The target is a DUF177 domain-containing protein from Thermodesulfobium, and the sequence shown may be just one domain of it.

Target sequence: MRVDVSQILDDVGSSIRIKTQEAAQFDEPSLEFCSPIDFDLTLTNVGKAILVQGKIKGTLVMECAICLNKFKQKIEFELNDEFVKGKPNEDQFAIHGKEIDLSELLRQEFLLWFPMKPVCVLCREDIKEVNISGSTKKASF

The binder is a helical minibinder of 88 residues, which starts as: QISDEEEKKKLKKNYRKILREKEEKLEKEIEKKKGSSKKVKKIELRLKSFEEAIDIFEEDEDLNEEQMEHMFKRLLFPMDSFIKILLN

Structure prediction before any mutation:
């Protein structure tokens, strides 16, 4: 996703609100999106940087670690990241002309928030029932 | 039957080797940059989850070939992606 920030670049303290949906624009083998990404962001010129804050929501296709069936799961997280005109440090991203490209930031965040062991609703309910009902009685079958 | 079980064990051993090599490379890249950024700290915390997941993969003797391939890819691809992030 590319955002035009020309209106705030020269106005320290100014901000813009971005509330929209857009398809993922990055290649990542471990991430398969089934719908556009939801953006609810505020971009603020803090002098040395454009600060990007707000919520991101994505719905991804996952494979259940137990039954191997595909299912859909929402991942939600917040951004609090800086974009700079000069050379970014490792926690920063670069501004390109008068635009901010959120693609690499989103790729990295979705990778960090992706569950290590995705389990579908059906398999999660089966695990829950075994624990609640006591395994001794079920072993007696 | 016996040869099928031997092929399954050989496949699992190969998957484990590849996963451990990737885990070791990820750990080395993290150590080169340890303490340098918030991003590196987040990836370091994920490394512990990868270590645990690989141990579970090694200990699970009931996995079929499809389950083994699924777990292998689910662990391999994200580790490779994190290594690329650290290398820039």
């Amino acid at each position: 996703m590319r955002v035009d920030v020309s209106q705030i670049l020269d106005d320290v303290g100014s901000s813009i609100r971005i509330k929209t949906q857009e398809a993922a624009q990055f290649d990542e083998p471990s991430l398969e999106f089934c719908s556009p990404i939801d953006f609810d962001l505020t971009l603020t010129n803090v002098g040395k940087a454009i600060l990007v804050q707000g919520k991101i929501k994505g719905t991804l296709v996952m494979e259940c670690a137990i039954c191997l069936n595909k299912f859909k799961q929402k991942i939600e997280f917040e951004l609090n990241d800086e974009f700079v005109k000069g050379k970014p440090n490792e926690d920063q991203f670069a501004i390109h002309g008068k635009e901010i490209d959120l693609s690499e930031l989103l790729r990295q965040e979705f990778l960090l928030w992706f569950p290590m062991k995705p389990v579908c609703v059906l398999c999660r309910e089966d695990i829950k029932e075994v624990n609640i009902s006591g395994s001794t009685k079920k072993a007696s079958f | 039957q016996i040869s099928d079980e031997e092929e399954k064990k050989k496949l699992k051993k190969n998957y484990r080797k590849i996963l451990r090599e990737k885990e070791e490379k990820l750990e080395k890249e993290i150590e080169k940059k340890k303490g340098s950024s918030k991003k590196v700290k987040k990836i370091e915390l994920r490394l512990k989850s990868f270590e645990e997941a690989i141990d579970i993969f090694e200990e699970d003797e009931d996995l079929n070939e499809e389950q083994m391939e699924h777990m292998f890819k689910r662990l391999l691809f994200p580790m490779d992606s994190f290594i690329k992030i650290l290398l820039n």

The site centres on a target helix bearing Arg107, Gln108, Glu109, Leu111 and Leu112, and on the loop after it, from Phe114 to Pro118. Around these lie Glu28 to Ser30, Glu63 to Leu68, and the acidic pair Glu90 and Asp91. The binder meets this surface mainly with its second and third helices. Every structure here is generated by a model, and every effect on binding is predicted from those structures, not measured.

Each mutant is made from the running best, initially the starting design, and compared with it. Mutations always refer to the binder.

Q: Binder Ser37 sits in a loop and only grazes target Glu90 and Asp91. What does S37T do?

A: The mutant ranks worse and is dropped. Thr37 rests against target Asp91 and hydrogen-bonds to it, and binder Lys38 and Arg46 gain hydrogen bonds to the target backbone. These added contacts do not explain the result.

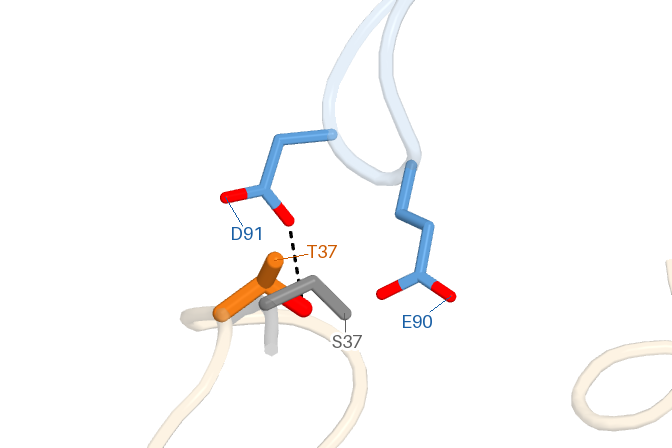
S37T beside target Glu90 and Asp91, with the old side chain gray, the new one orange and the target's residues blue. The close-ups each come from a single predicted structure, whose polar contacts are dashed; a bond that most other predictions lack is treated as absent in the text.

Q: Binder Arg46, in the second helix, hydrogen-bonds to the backbone of target Phe114 and lies against Met116. How does R46E fare?

A: It is predicted to bind far worse, and the model cannot place it reliably. Arginine can donate hydrogen bonds to backbone carbonyls, whereas glutamate cannot and is repelled by their partial negative charge. That mismatch is the likely cause, and Arg46 stays.

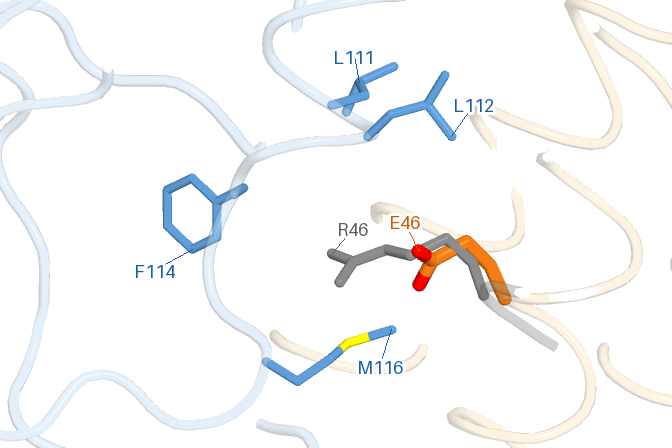
R46E with target Leu111, Leu112, Phe114 and Met116.

Q: Binder Ser37 skims target Glu90 and Asp91, while Ile43, in the second helix, brushes target Leu112. What happens when S37T is paired with I43L?

A: The pair is expected to hurt, and neither mutation is kept. Thr37 now leans on target Glu90, and Leu43 has no lasting contact. Binder Lys38 gains links to target Asn80 and Asp81, but binder Lys33 loses its salt bridge to Glu90. Since S37T also ranks worse alone, the effect of I43L is unclear.

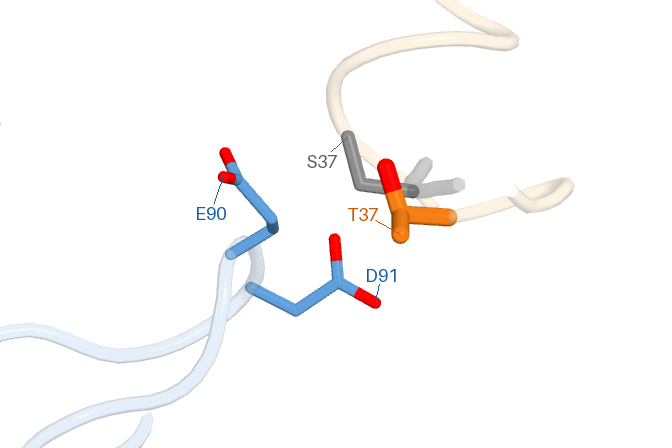
S37T near target Glu90 and Asp91.

Q: Binder Lys42, in the second helix, forms a salt bridge with target Glu109 and rests against Leu112. What follows from K42R?

A: This mutant is predicted to bind better and becomes the running best. Arg42 has the same partners as the lysine. Its broad, flat guanidinium group may meet the carboxylate with better geometry while the rest of the side chain covers the leucine.

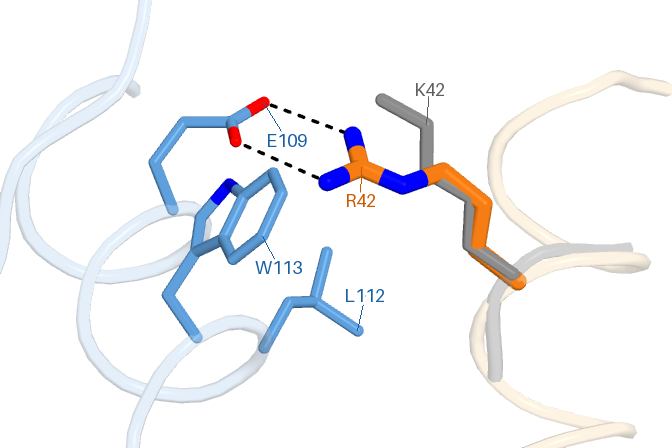
K42R with target Glu109, Leu112 and Trp113.

Q: Binder Ile85, near the end of the third helix, sits against target Gln108. What is the effect of I85S?

A: By the model, the mutant is far less likely to bind, so Ile85 stays. Ser85 hydrogen-bonds to target Glu104, Arg107 and Gln108, but binder Lys39 loses its bonds to Glu90 and Asp91, and binder Ser81 leaves Leu111. Hydrogen bonds that water could also supply seem a poor exchange for a bulky nonpolar side chain.

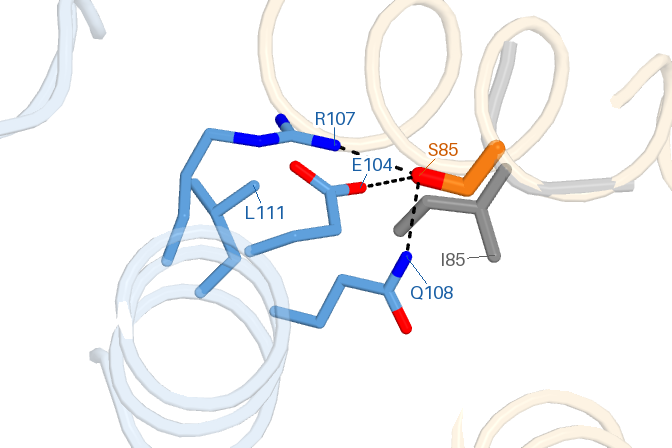
I85S among target Glu104, Arg107, Gln108 and Leu111.

Q: Binder Arg42 pairs with target Glu109 and covers Leu112. How does R42M compare?

A: It ranks far worse and is discarded. Met42 still reaches target Leu112, but the salt bridge is gone, and binder Arg74 loses touch with target Pro118. Nonpolar contact alone appears insufficient at this position.

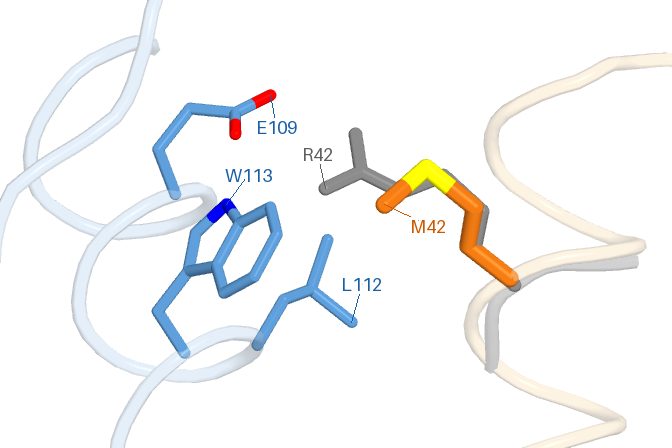
R42M with target Glu109, Leu112 and Trp113.

Q: Binder Asp62 lies in a loop and makes no regular contact with the target. What comes of D62Y?

A: Predicted binding is about the same, and the running best keeps Asp62. Tyr62 finds no steady partner either, which probably explains why such a big chemical change matters so little.

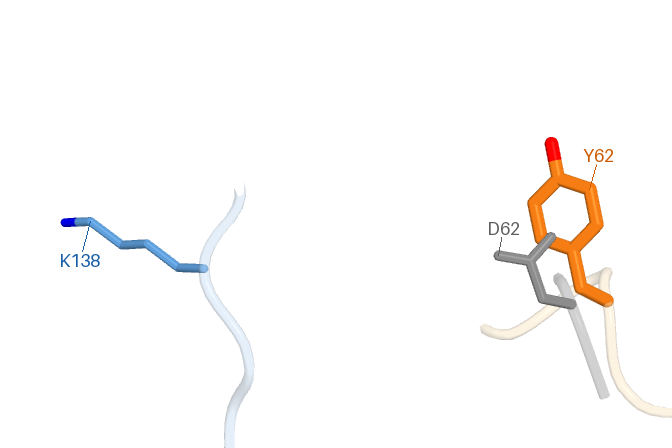
D62Y shown with target Lys138.

Q: Binder Phe50, in the second helix, lies against target Met116. What does F50I do?

A: The mutation is expected to hurt a great deal and is not kept. Ile50 still touches Met116, but binder Ser49 no longer does. Binder Arg74 also loses target Pro118, and target Ser30 now meets binder Phe77 instead of Pro78. An aromatic face suits methionine, and the shorter, branched isoleucine probably supports the surrounding packing less well.

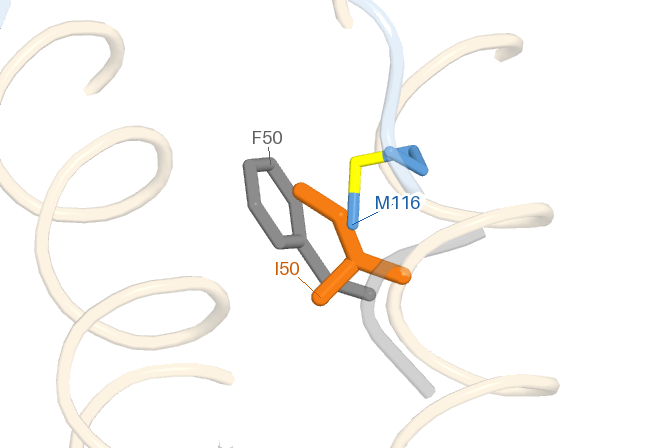
F50I beside target Met116.

Q: Binder Arg42 contacts target Glu109 and Leu112, and Ile56, further along the same helix, just reaches target Ala139. How do R42K and I56V fare together?

A: The mutant is predicted to bind worse, so both are dropped. Lys42 keeps the salt bridge and the leucine contact, Val56 has no steady partner, and binder Arg46 loses target Met116. Undoing K42R could account for the result, since that exchange has been tested alone, though I56V may contribute.

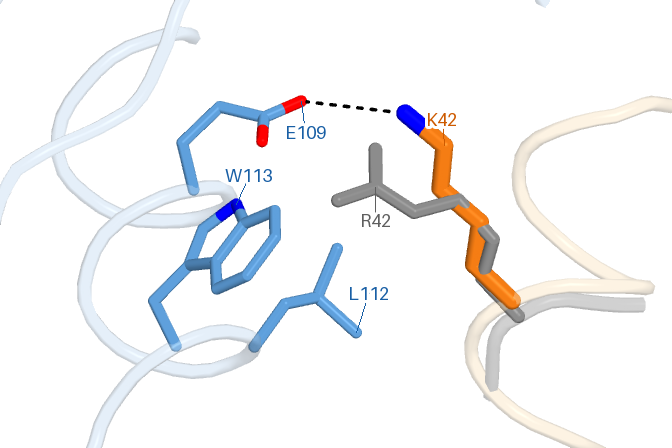
R42K with target Glu109, Leu112 and Trp113.

Q: Binder Ser81, in the third helix, hydrogen-bonds to target Glu28 and touches Leu111. What happens with S81R?

A: The model finds this mutant far less likely to bind and gives it no dependable position on the target. Although arginine could in principle pair with Glu28, it may be too large for the space that serine occupies. Ser81 stays.

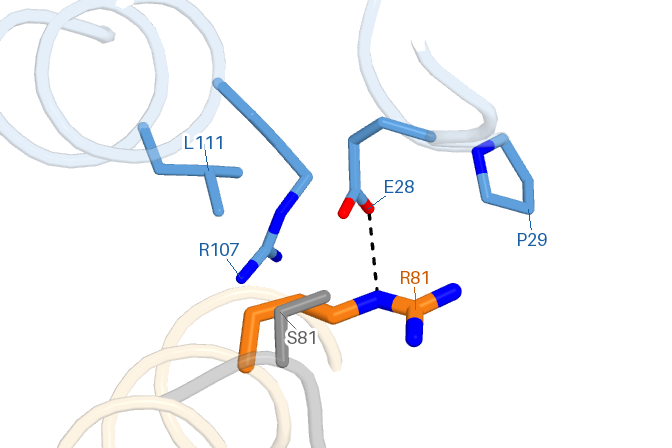
S81R with target Glu28, Pro29, Arg107 and Leu111.

Q: In the binder's third helix, Glu66 touches target Leu68, and Phe82 covers target Leu111 and Leu112. What is the result of E66D with F82G?

A: Together they rank far worse and are discarded. No trustworthy complex emerges. Glycine removes the ring from the leucines and tends to weaken a helix, while aspartate shortens the reach toward Leu68. Either could contribute, and this mutant cannot separate them.

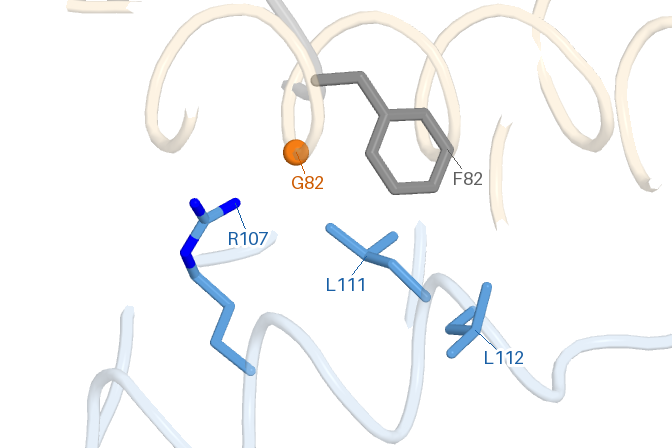
F82G with target Arg107, Leu111 and Leu112.

Q: Binder Lys84, in the third helix, has no consistent partner on the target. What does K84E do?

A: It is expected to help, and the running best now carries K42R and K84E. Glu84 forms a salt bridge with target Arg107. Replacing a like charge with an opposite one apparently outweighs the contacts lost between binder Arg46 and target Met116, and between binder Glu66 and target Leu68.

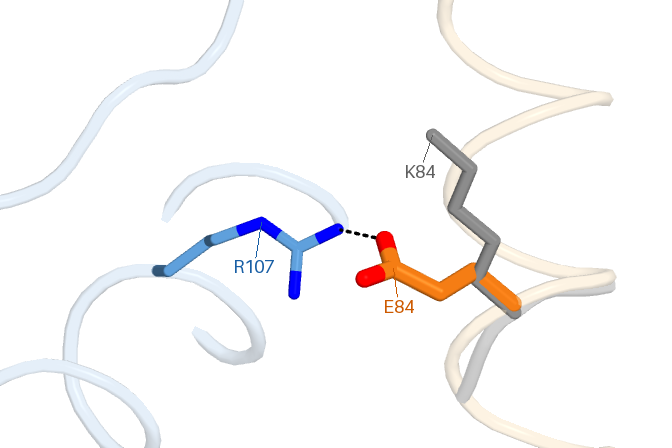
K84E beside target Arg107.

Q: Binder Phe50 touches target Met116. Binder Arg74, in the third helix, now lies against target Phe114 and hydrogen-bonds to the Pro115 backbone. What follows from F50P with R74N?

A: Predicted binding is far worse, and neither is kept. The binder shifts on the target: Pro50 has no stable contact, and Asn74 only grazes target Glu63 and Met116. Binder Arg46 loses a backbone hydrogen bond to target Leu111, and binder Ser49 leaves Met116. Proline may distort its helix and asparagine may be too short, but their separate effects are unknown.

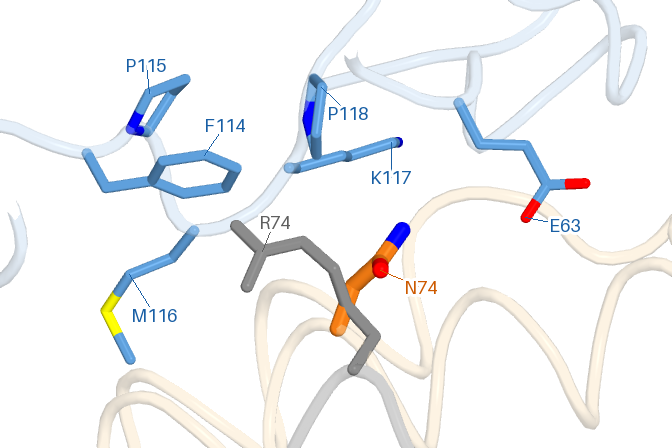
R74N with target Glu63 and the stretch from Phe114 to Pro118.

Q: Binder Lys38, early in the second helix, hydrogen-bonds through its backbone to target Asp91. How does K38Y compare?

A: It ranks about level with the running best, which keeps Lys38. Tyr38 makes the same bond. Because that bond uses the main chain, the side chain seems to matter little.

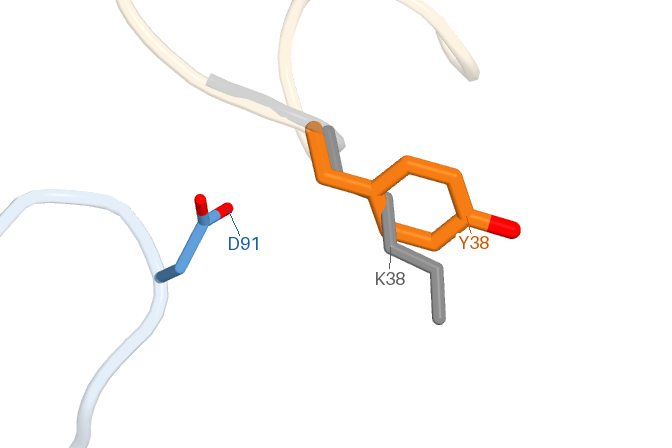
K38Y beside target Asp91.

Q: Binder Arg42 still engages target Glu109 and Leu112. What does R42M do in the presence of Glu84?

A: The mutant is predicted to bind worse, though the drop is smaller than before, and Arg42 stays. Met42 again keeps Leu112 and gives up the salt bridge. Binder Arg46, Glu66 and Gln67 gain contacts with target Met116, Leu68 and Ile66, respectively, which may soften the loss.

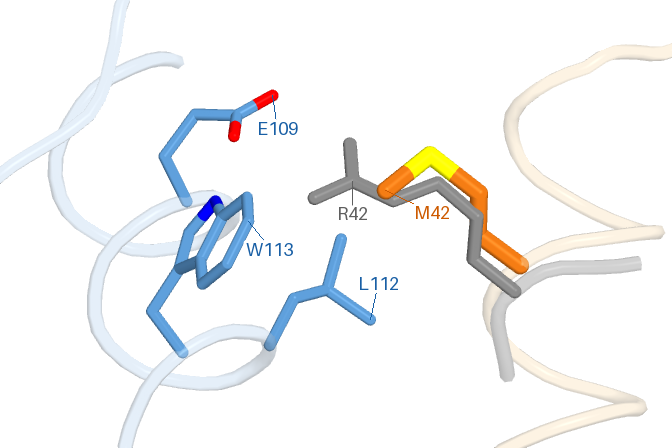
R42M, in the Glu84 design, with target Glu109, Leu112 and Trp113.

Q: Binder Lys39, in the second helix, hydrogen-bonds to target Glu90 and Asp91, while binder Ser81 contacts target Glu28 and Leu111. How do K39N and S81K fare?

A: This combination is expected to hurt badly and is dropped. Asn39 turns to target Gln108 and Leu112, and Lys81 forms a salt bridge with Glu28 while still touching Leu111. Despite some gains elsewhere, binder Arg46 loses target Leu111 and Leu112, and binder Gln67 loses target Leu68. Crowding at position 81 would fit the S81R result, but K39N may share the responsibility.

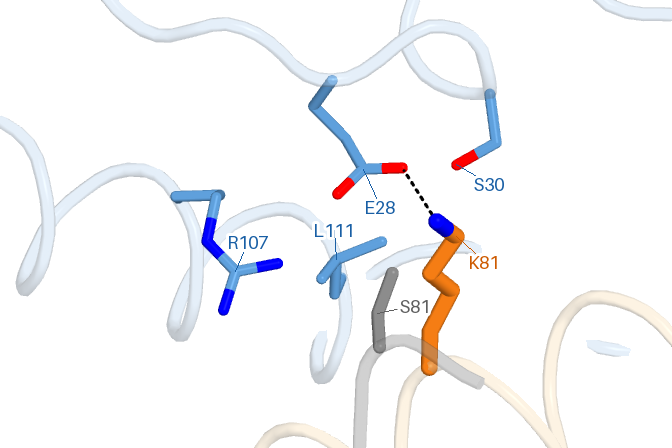
S81K with target Glu28, Ser30, Arg107 and Leu111.

Q: Binder Phe82 lies across target Leu111 and Leu112. What is the effect of F82R?

A: By the model, binding becomes far less likely, and no reliable docked arrangement is found. Burying a charge against leucines is probably costly. Like the glycine mutant, this one removes the aromatic cover from that patch. Phe82 stays.

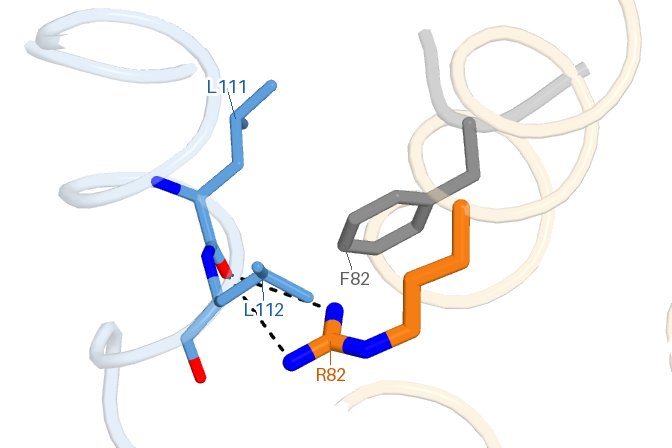
F82R beside target Leu111 and Leu112.

Q: Binder Ser49, in the second helix, touches target Met116, and binder Arg74 contacts target Phe114 and the Pro115 backbone. What happens with S49Q and R74H?

A: The mutant ranks better and becomes the running best. Gln49 keeps the Met116 contact. His74 nestles against target Phe114, Met116 and Pro118 and hydrogen-bonds to the backbone of Pro115 and Met116. Binder Arg46 and Glu66 regain target Met116 and Leu68, and binder Gln67 bonds to the target's Ile66 backbone. A ring that can both pack and hydrogen-bond seems well suited to this loop, but neither mutation is tested alone, so the credit belongs to the pair.

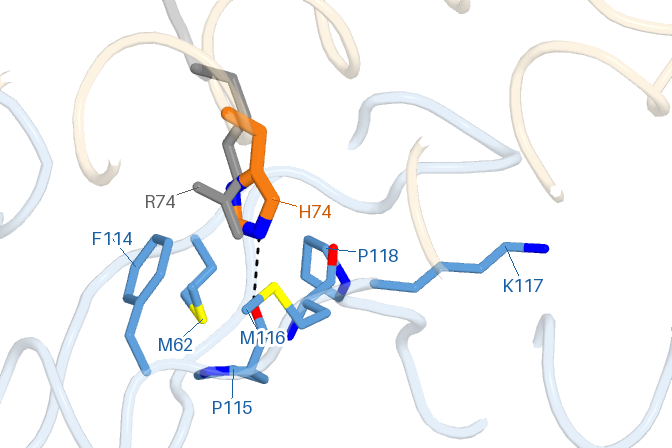
R74H with target Met62 and the stretch from Phe114 to Pro118.

The best design overall carries K42R, S49Q, R74H and K84E. It is predicted to bind far better than the starting design, and the model is confident in its interface.

Final sequence: QISDEEEKKKLKKNYRKILREKEEKLEKEIEKKKGSSKKVKRIELRLKQFEEAIDIFEEDEDLNEEQMEHMFKHLLFPMDSFIEILLN

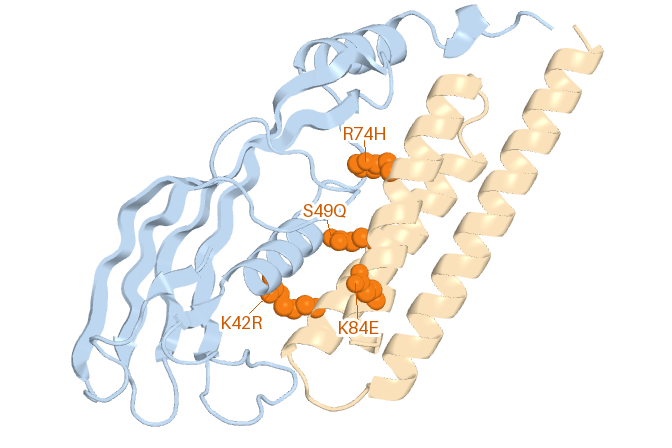
The whole final complex, with the target pale blue, the binder pale orange and the side chains that differ from the start as orange spheres.

The predictions favor a binder that covers this target's nonpolar patches with large nonpolar side chains: Phe82 over target Leu111 and Leu112, Phe50 against target Met116, and Ile85 against target Gln108. They also favor hydrogen bonds to the exposed target backbone from Leu111 to Met116, supplied by binder Arg46 and His74, the latter supported only in combination with Gln49.

Around this core, the favored charges complement the target's. Binder position 42 does best with arginine facing target Glu109, and position 84 with glutamate facing target Arg107. Position 81 appears to need a small polar residue such as serine beside target Glu28 and Leu111. Binder positions 38 and 62 tolerate tyrosine without a predicted gain.

The modelled results argue against an acid at binder position 46, an uncharged residue at 42, long basic side chains at 81, and shrinking or charging the nonpolar residues at 50, 82 and 85. A new hydrogen bond or salt bridge is not enough to make a design rank better, especially when established contacts are lost along the way.